Researcher: The target is an Lrp/AsnC family transcriptional regulator from Chloroflexota, possibly just one domain: MINAYLLIDAEPARLQDLVEELADMKLDHTVVKSVHAVAGQFNLIAYVEAPSVPELGECVTQGIAEAVGIRRIETNIVIW

The starting design is a nanobody, numbered sequentially along its chain: QVQLVETGGGLVQAGGSLRLSCAASGNIFGISEMGWYRQAPGKQRELVAAINSKGSTAYADSVQGRFTISRDNAKNAVYLQMNSLTPEDTAVYFCNAKERVVGGYIDRPDYWGQGTQVTVSS

Modelled complex:
């Protein structure tokens, strides 16, 4: 299993809804463990767990990135 | 380059309806989300409604239940049906398109139309 932080720049008006939508998102083989709205250059951070890098990539591109209002996602894989 | 052209704005009495249209042209292959924003004088531009390529929608709380966004993928156009209009809906309405997010590091600008005025009189 691998873990990653997704640093998300999202439409500000969507933040409250996106926190709930992303936290409840049903993804194949990937679990969204937490989602928070944050202050800074990014405005959402999601913590996710996946079986592999390819499955994490599928979660990002076909799942999370398709939520309405997502502008940018940076994926930081936990290495330690 | 993507060009967006809005039509359908105008003057309407409170309680009335308008339908806005936005047609996209140019290099439209990479467009994933389209929507409408509005800006009243002295206020910040705000999201009104958006729709992705799979048909999922989002609405501002202030328009939920009164406005409906729809998309015609064959024409690369989006529409905003605005019912039960109030003077608070008076604004310039802008069509917006966002490029597909790829890998989380593509920094491509949004595309915007020139805007269409909607004025709701009491």
């Amino acid at each position: 299993m691998i873990n990653a932080y997704l640093l998300i720049d999202a439409e500000p008006a969507r933040l409250q809804d996106l926190v709930e939508e992303l936290a409840d998102m049903k993804l194949d083989h990937t679990v969204v463990k937490s989602v928070h709205a944050v202050a800074g250059q990014f405005n959402l951070i999601a913590y996710v767990e996946a079986p592999s890098v390819p499955e994490l990539g599928e979660c990002v591109t076909q799942g999370i990135a398709e939520a309405v209002g997502i502008r940018r996602i940076e994926t930081n894989i936990v290495i330690w | 380059q993507v060009q967006l052209v809005e039509t359908g704005g105008g003057l309407v009495q409170a309680g009335g309806s308008l339908r806005l249209s936005c047609a996209a042209s140019g290099n439209i292959f990479g467009i994933s989300e389209m929507g409408w924003y509005r800006q009243a004088p002295g206020k910040q531009r705000e999201l009104v409604a958006a729709i992705n390529s799979k048909g999922s929608t989002a609405y501002a709380d202030s328009v939920q239940g009164r406005f409906t966004i729809s998309r015609d993928n064959a024409k690369n156009a989006v529409y905003l049906q605005m019912n039960s209009l109030t003077p608070e809906d008076t604004a310039v309405y802008f069509c917006n398109a966002k490029e597909r997010v790829v890998g989380g590091y593509i920094d491509r600008p949004d595309y915007w139309g020139q805007g269409t005025q909607v004025t709701v009189s009491s």

How does it sit?

Modeller: Its CDR1 Glu33 and CDR2 Asn52, Lys54 and Ala58 gather around the target's Glu66 to Gly69. Framework Tyr37 and Leu47 meet the target's Glu11 and Arg14, and CDR3 Val101 rests on the target's Ala65. Every structure and outcome here comes from computation, with nothing measured.

Researcher: The first trial changes Lys98 to Ala and Gly103 to Asp in CDR3. Lys98 grazes the target's Glu11 and Arg71, and Gly103 its Thr61 and Ile73. Is predicted binding tighter or looser?

Modeller: Tighter, so this becomes the parent, the design to beat. Ala98 packs on Arg71, and Asp103 hydrogen-bonds to the target's Thr75. Binder residues 101 and 103 pair backbones with the target's strand at Arg71 and Ile73, while Glu33 gains a salt bridge to Arg71. Removing a positive charge near Arg71 and anchoring the loop could both contribute.

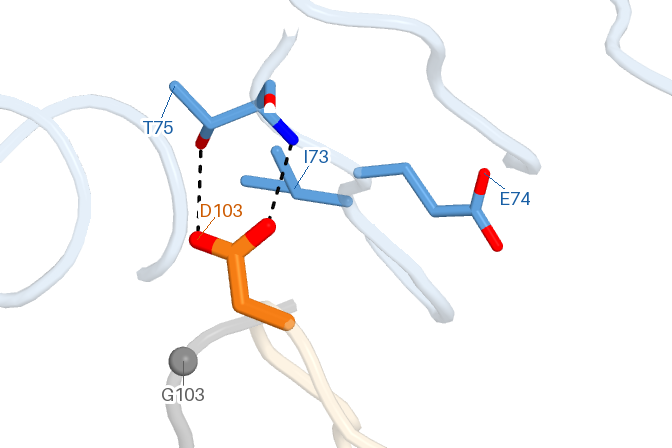
Gly103 to Asp beside the target's Ile73 and Thr75, with old side chains gray, new ones orange and target residues blue. These views use one predicted model apiece and draw its polar contacts as dashes; only those that persist from model to model count as bonds in the text.

Researcher: CDR3 Arg100 contacts the target's Ala65 and salt-bridges to its Glu66. Would Arg100 to Tyr help or hurt?

Modeller: Hurt, in the prediction. Tyr100 reaches the target's Thr61, but the salt bridge goes, as does Val101's backbone bond to Arg71. The ring may pull the loop out of place.

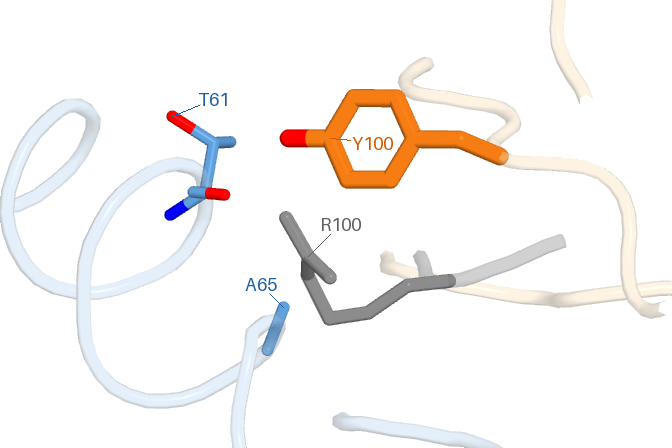
Arg100 to Tyr near the target's Thr61 and Ala65, with the old binder laid onto the new pose.

Researcher: Lys54 lies against the target's Glu66. Which way does computed affinity move with Lys54 to His?

Modeller: Nowhere much, so the parent stays. His54 keeps the packing and hydrogen-bonds to Glu66, apparently an even trade.

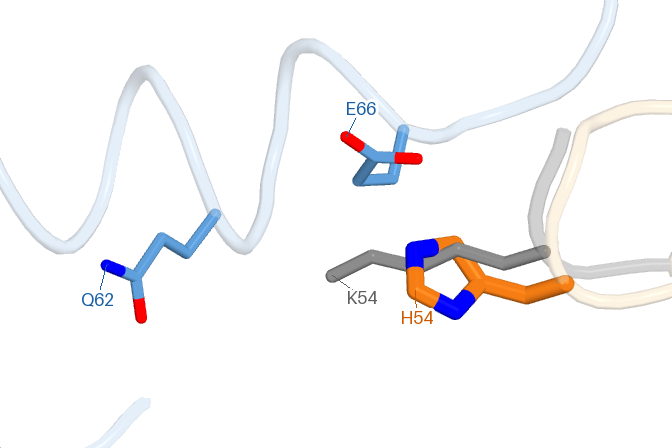
Lys54 to His beside the target's Gln62 and Glu66.

Researcher: Take Asn52 to Tyr, Ala58 to Val and Val102 to Phe. Asn52 bonds to the target's Glu66 backbone, Ala58 packs on its Arg14 and Val68, and Val102 brushes its Val60, Thr61, Ala65 and Ile73. Tighter or looser?

Modeller: Far looser, as predicted, with no reliable placement of the binder. All three add bulk, so crowding is plausible, but none can be singled out.

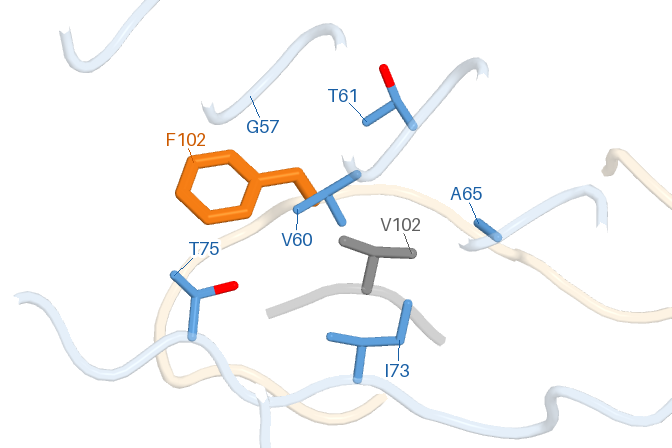
Val102 to Phe near the target's Val60, Thr61 and Ile73.

Researcher: Glu33 touches the target's Val68 and Gly69 and salt-bridges to Arg71. Does Glu33 to Gln help or hurt?

Modeller: It is predicted to hurt. Gln33 bonds to the target's backbone at Ala67, Gly69 and Ile70 but loses the salt bridge. The shape is similar, so the charge probably matters.

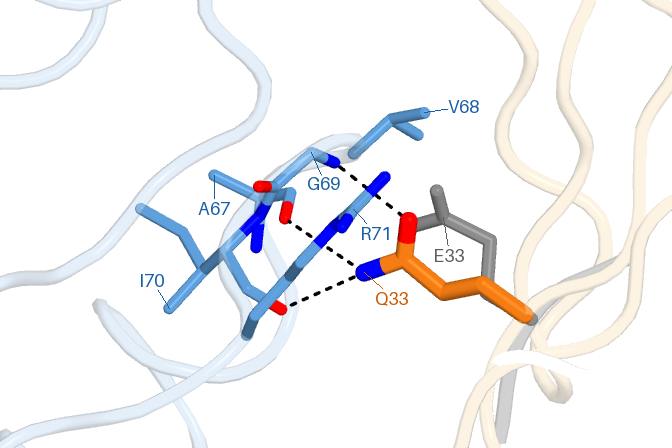
Glu33 to Gln beside the target's Ala67 to Arg71.

Researcher: Val102 only skims the target around Val60. Where does affinity go with Val102 to Trp?

Modeller: Downward, in the model. Trp102 packs on the target's Val60 and Thr61, but Arg100 leaves Ala65 and Val101 loses its backbone bond to Arg71. The large ring seems to displace its neighbours.

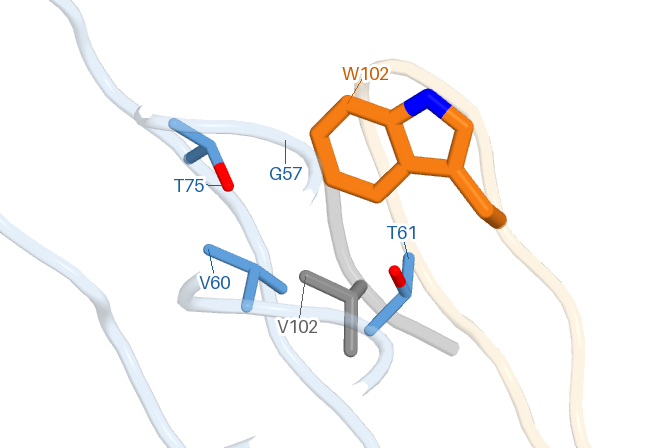
Val102 to Trp near the target's Val60 and Thr61, with the old binder laid onto the new pose.

Researcher: Now Lys54 to Gly, Val101 to Gln and Gly104 to Phe. Lys54 rests on the target's Glu66, Val101 pairs with its Arg71 and Ile73, and Gly104 grazes its Arg72. Tighter or looser?

Modeller: The prediction is looser. Gly54 has no lasting contact, Gln101 keeps the pairing, and Phe104 packs on Thr75. Lost packing or altered loop flexibility could be responsible.

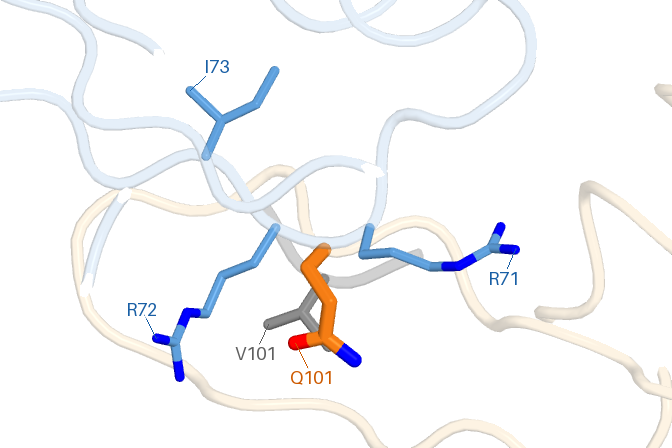
Val101 to Gln beside the target's Arg71, Arg72 and Ile73.

Researcher: CDR2 Ser53 just brushes the target's Glu66. Would Ser53 to Ala help or hurt?

Modeller: Neither, really, by the prediction. Ala53 makes no consistent contact, so the hydroxyl probably contributes little. The parent stands.

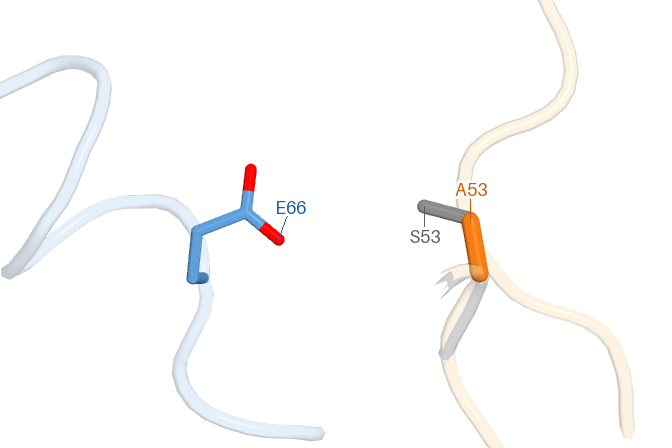
Ser53 to Ala near the target's Glu66.

Researcher: Back to Lys54, against the target's Glu66. How does affinity move with Lys54 to Asn?

Modeller: Computed affinity stays put, and so does the parent. Asn54 hardly reaches Glu66, suggesting this contact is dispensable here.

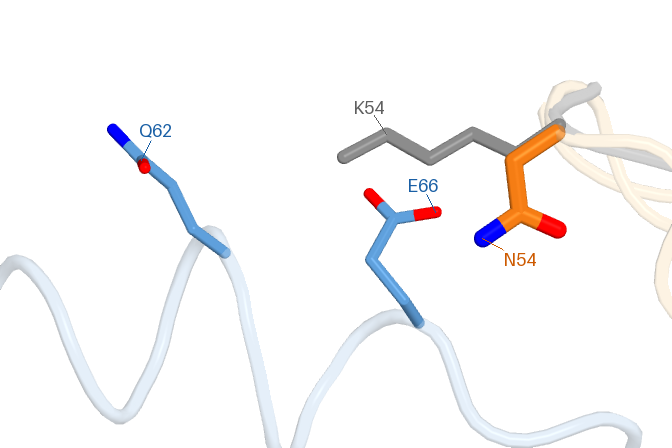
Lys54 to Asn near the target's Gln62 and Glu66.

Researcher: Consider Asn52 to Thr, Val101 to Thr and Asp103 to Leu. Asn52 bonds to the target's Glu66 backbone, Val101 pairs with its strand, and Asp103 holds its Ile73 and Thr75. Tighter or looser?

Modeller: Looser, the model says. Thr101 keeps the pairing, but Thr52 trades its hydrogen bond for packing on Val68, and Leu103 merely grazes Ile73. The lost polar anchors are the likely cost.

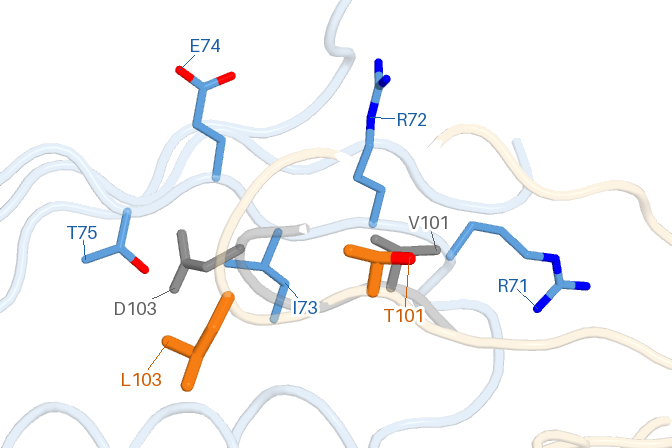
Val101 to Thr and Asp103 to Leu along the target's Arg71 to Thr75.

Researcher: Asn52 and Lys54 both contact the target's Glu66. Do Asn52 to Lys and Lys54 to Tyr help or hurt?

Modeller: Together they are predicted to hurt. Lys52 bonds to the target's backbone at Ala65 and Ile70, and both new residues pack on Glu66. These contacts don't explain the decline.

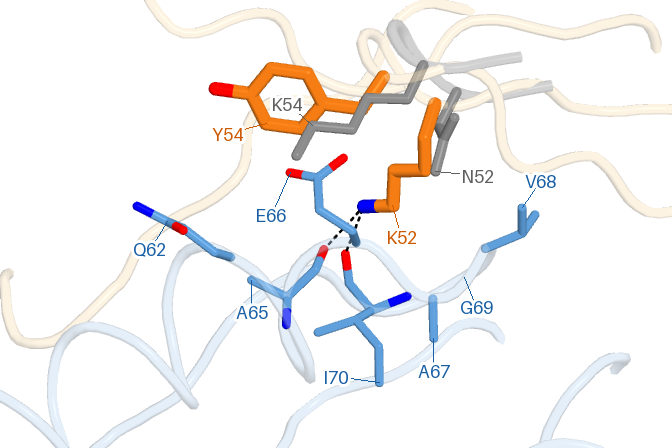
Asn52 to Lys and Lys54 to Tyr around the target's Ala65 to Ile70.

Researcher: Ala58 sits against the target's Arg14 and Val68, and CDR3 Asp110 grazes its Arg71. Which direction with Ala58 to Leu and Asp110 to Leu?

Modeller: Predicted affinity falls sharply, and no dependable pose emerges. This again enlarges residue 58, hinting at limited room, though losing an acid near Arg71 may also matter.

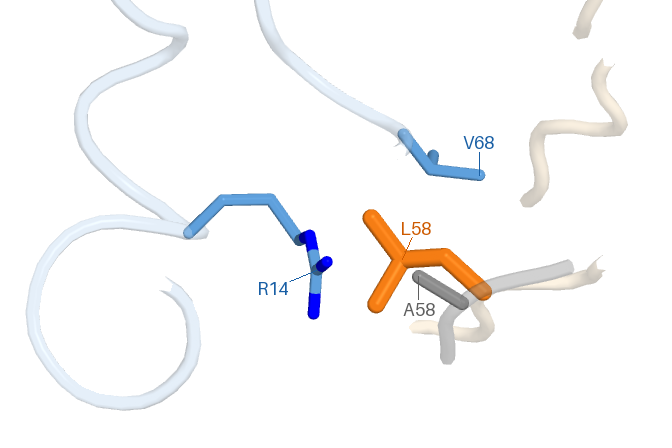
Ala58 to Leu beside the target's Arg14 and Val68.

Researcher: CDR2 Ser56 makes slight contact with the target's Val68. Tighter or looser after Ser56 to Arg?

Modeller: Tighter in the prediction, making this the parent. Arg56 packs on the target's Glu66 and bonds to its backbone. A long, positive side chain plausibly suits that acidic spot.

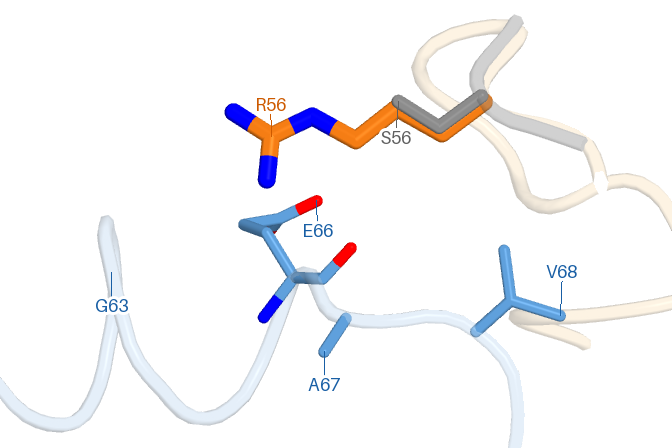
Ser56 to Arg near the target's Glu66 and Val68.

Researcher: Arg100 touches the target's Ala65 and Ile70 and salt-bridges to Glu66. Would Arg100 to Ile help or hurt?

Modeller: Neither, as modelled, so Arg100 stays. Ile100 packs on Ala65, Ile70 and Arg71. That seems to offset the lost salt bridge, without the loss of strand pairing seen with tyrosine.

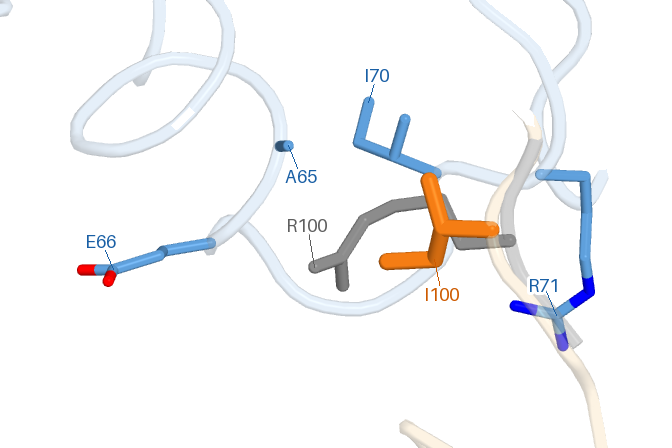
Arg100 to Ile among the target's Ala65, Glu66, Ile70 and Arg71.

Researcher: Ala98 packs on the target's Arg71. Where does affinity move with Ala98 to Glu?

Modeller: Upward, by the prediction, and this becomes the parent. Glu98 adds a salt bridge to Arg71, and the binder's Tyr37 bonds to that arginine too, although Arg56 loses its backbone bond. Complementary charge is the likely reason.

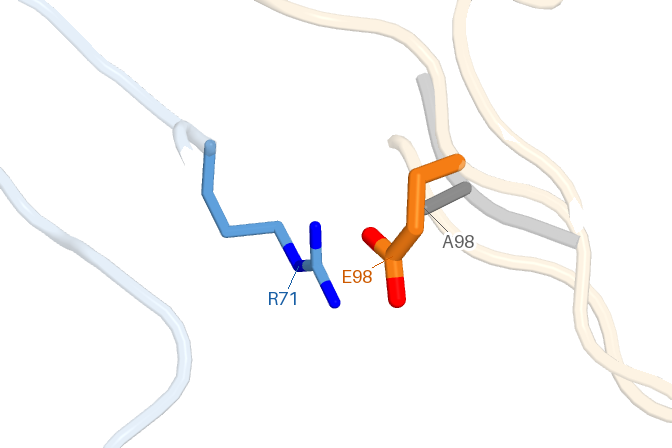
Ala98 to Glu beside the target's Arg71.

Researcher: Next, Arg100 to Leu, Val102 to Ile and Ile106 to Gly. Arg100 contacts the target's Ala65, Glu66 and Ile70, Val102 skims the Val60 area, and Ile106 grazes Arg72. Tighter or looser?

Modeller: Predicted tighter, so all three carry forward. Leu100 packs on the target's Ala65, Ile70 and Arg71, Ile102 packs on Val60, and Gly106's backbone bonds to Arg72. The binder's Lys54 and Arg56 now salt-bridge to Glu66. The loop may fit more snugly, but the credit can't be divided.

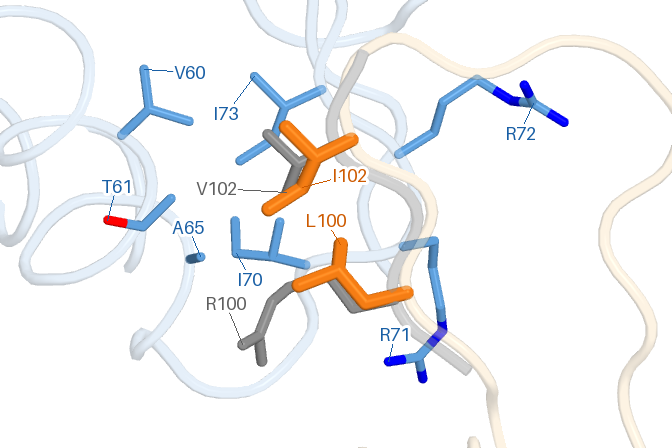
Arg100 to Leu and Val102 to Ile near the target's Val60, Ala65 and Ile70.

Researcher: Val101 pairs with the target's strand, Asp103 holds its Ile73 and Thr75, and Gly106 bonds to its Arg72. Would Val101 to Ile, Asp103 to Leu and Gly106 to Ala help or hurt?

Modeller: They are predicted to hurt badly. Ile101 keeps its contacts, but Leu103 and Ala106 lose their hydrogen bonds, and Arg56 stops packing on Glu66. Leu103 again accompanies a decline, though never on its own.

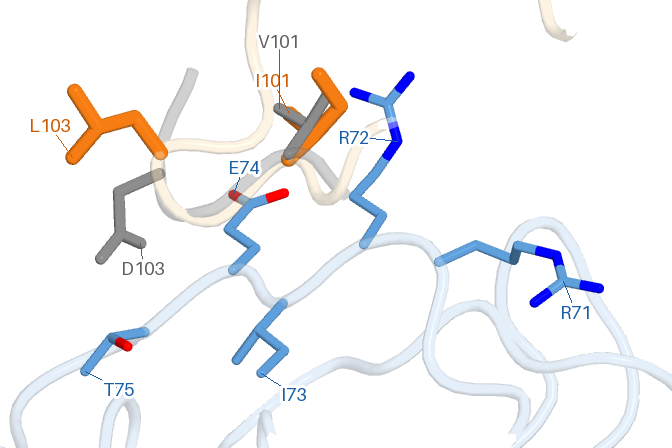
Val101 to Ile and Asp103 to Leu along the target's Arg71 to Thr75.

Researcher: Which design is best overall?

Modeller: The current parent, carrying Arg56, Glu98, Leu100, Ile102, Asp103 and Gly106. It has a confidently modelled interface and far better predicted binding than the start: QVQLVETGGGLVQAGGSLRLSCAASGNIFGISEMGWYRQAPGKQRELVAAINSKGRTAYADSVQGRFTISRDNAKNAVYLQMNSLTPEDTAVYFCNAEELVIDGYGDRPDYWGQGTQVTVSS

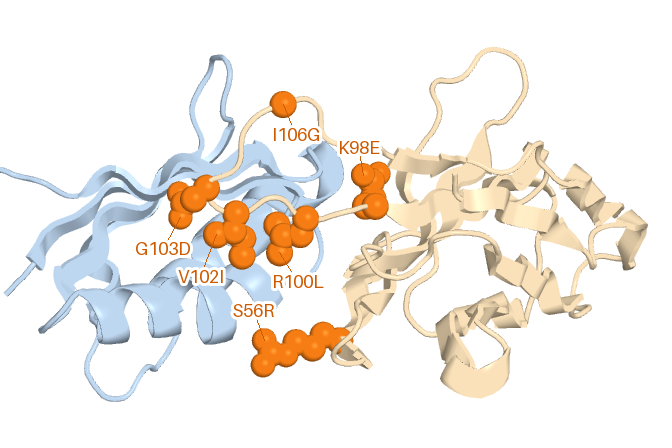
The final complex, with the target pale blue, the binder pale orange and side chains that differ from the start as orange spheres.

Researcher: What does this target want from a binder?

Modeller: The predictions favor acids at binder positions 33 and 98 facing the target's Arg71, and arginine at 56 facing its Glu66, with position 54 more tolerant. They favor CDR3 pairing with the target's strand through the backbone at 101 and 103, while Tyr37 and Leu47 hold the Glu11 to Arg14 stretch.

On evidence largely from combined mutations, they also favor Asp103 bonding to the target's Thr75, medium aliphatic side chains at 100 and 102, glycines at 104 and 106, Asn52 and a small residue at 58. They disfavor neutralizing Glu33 or placing large aromatics at 100 or 102, where new packing comes at the expense of strand pairing.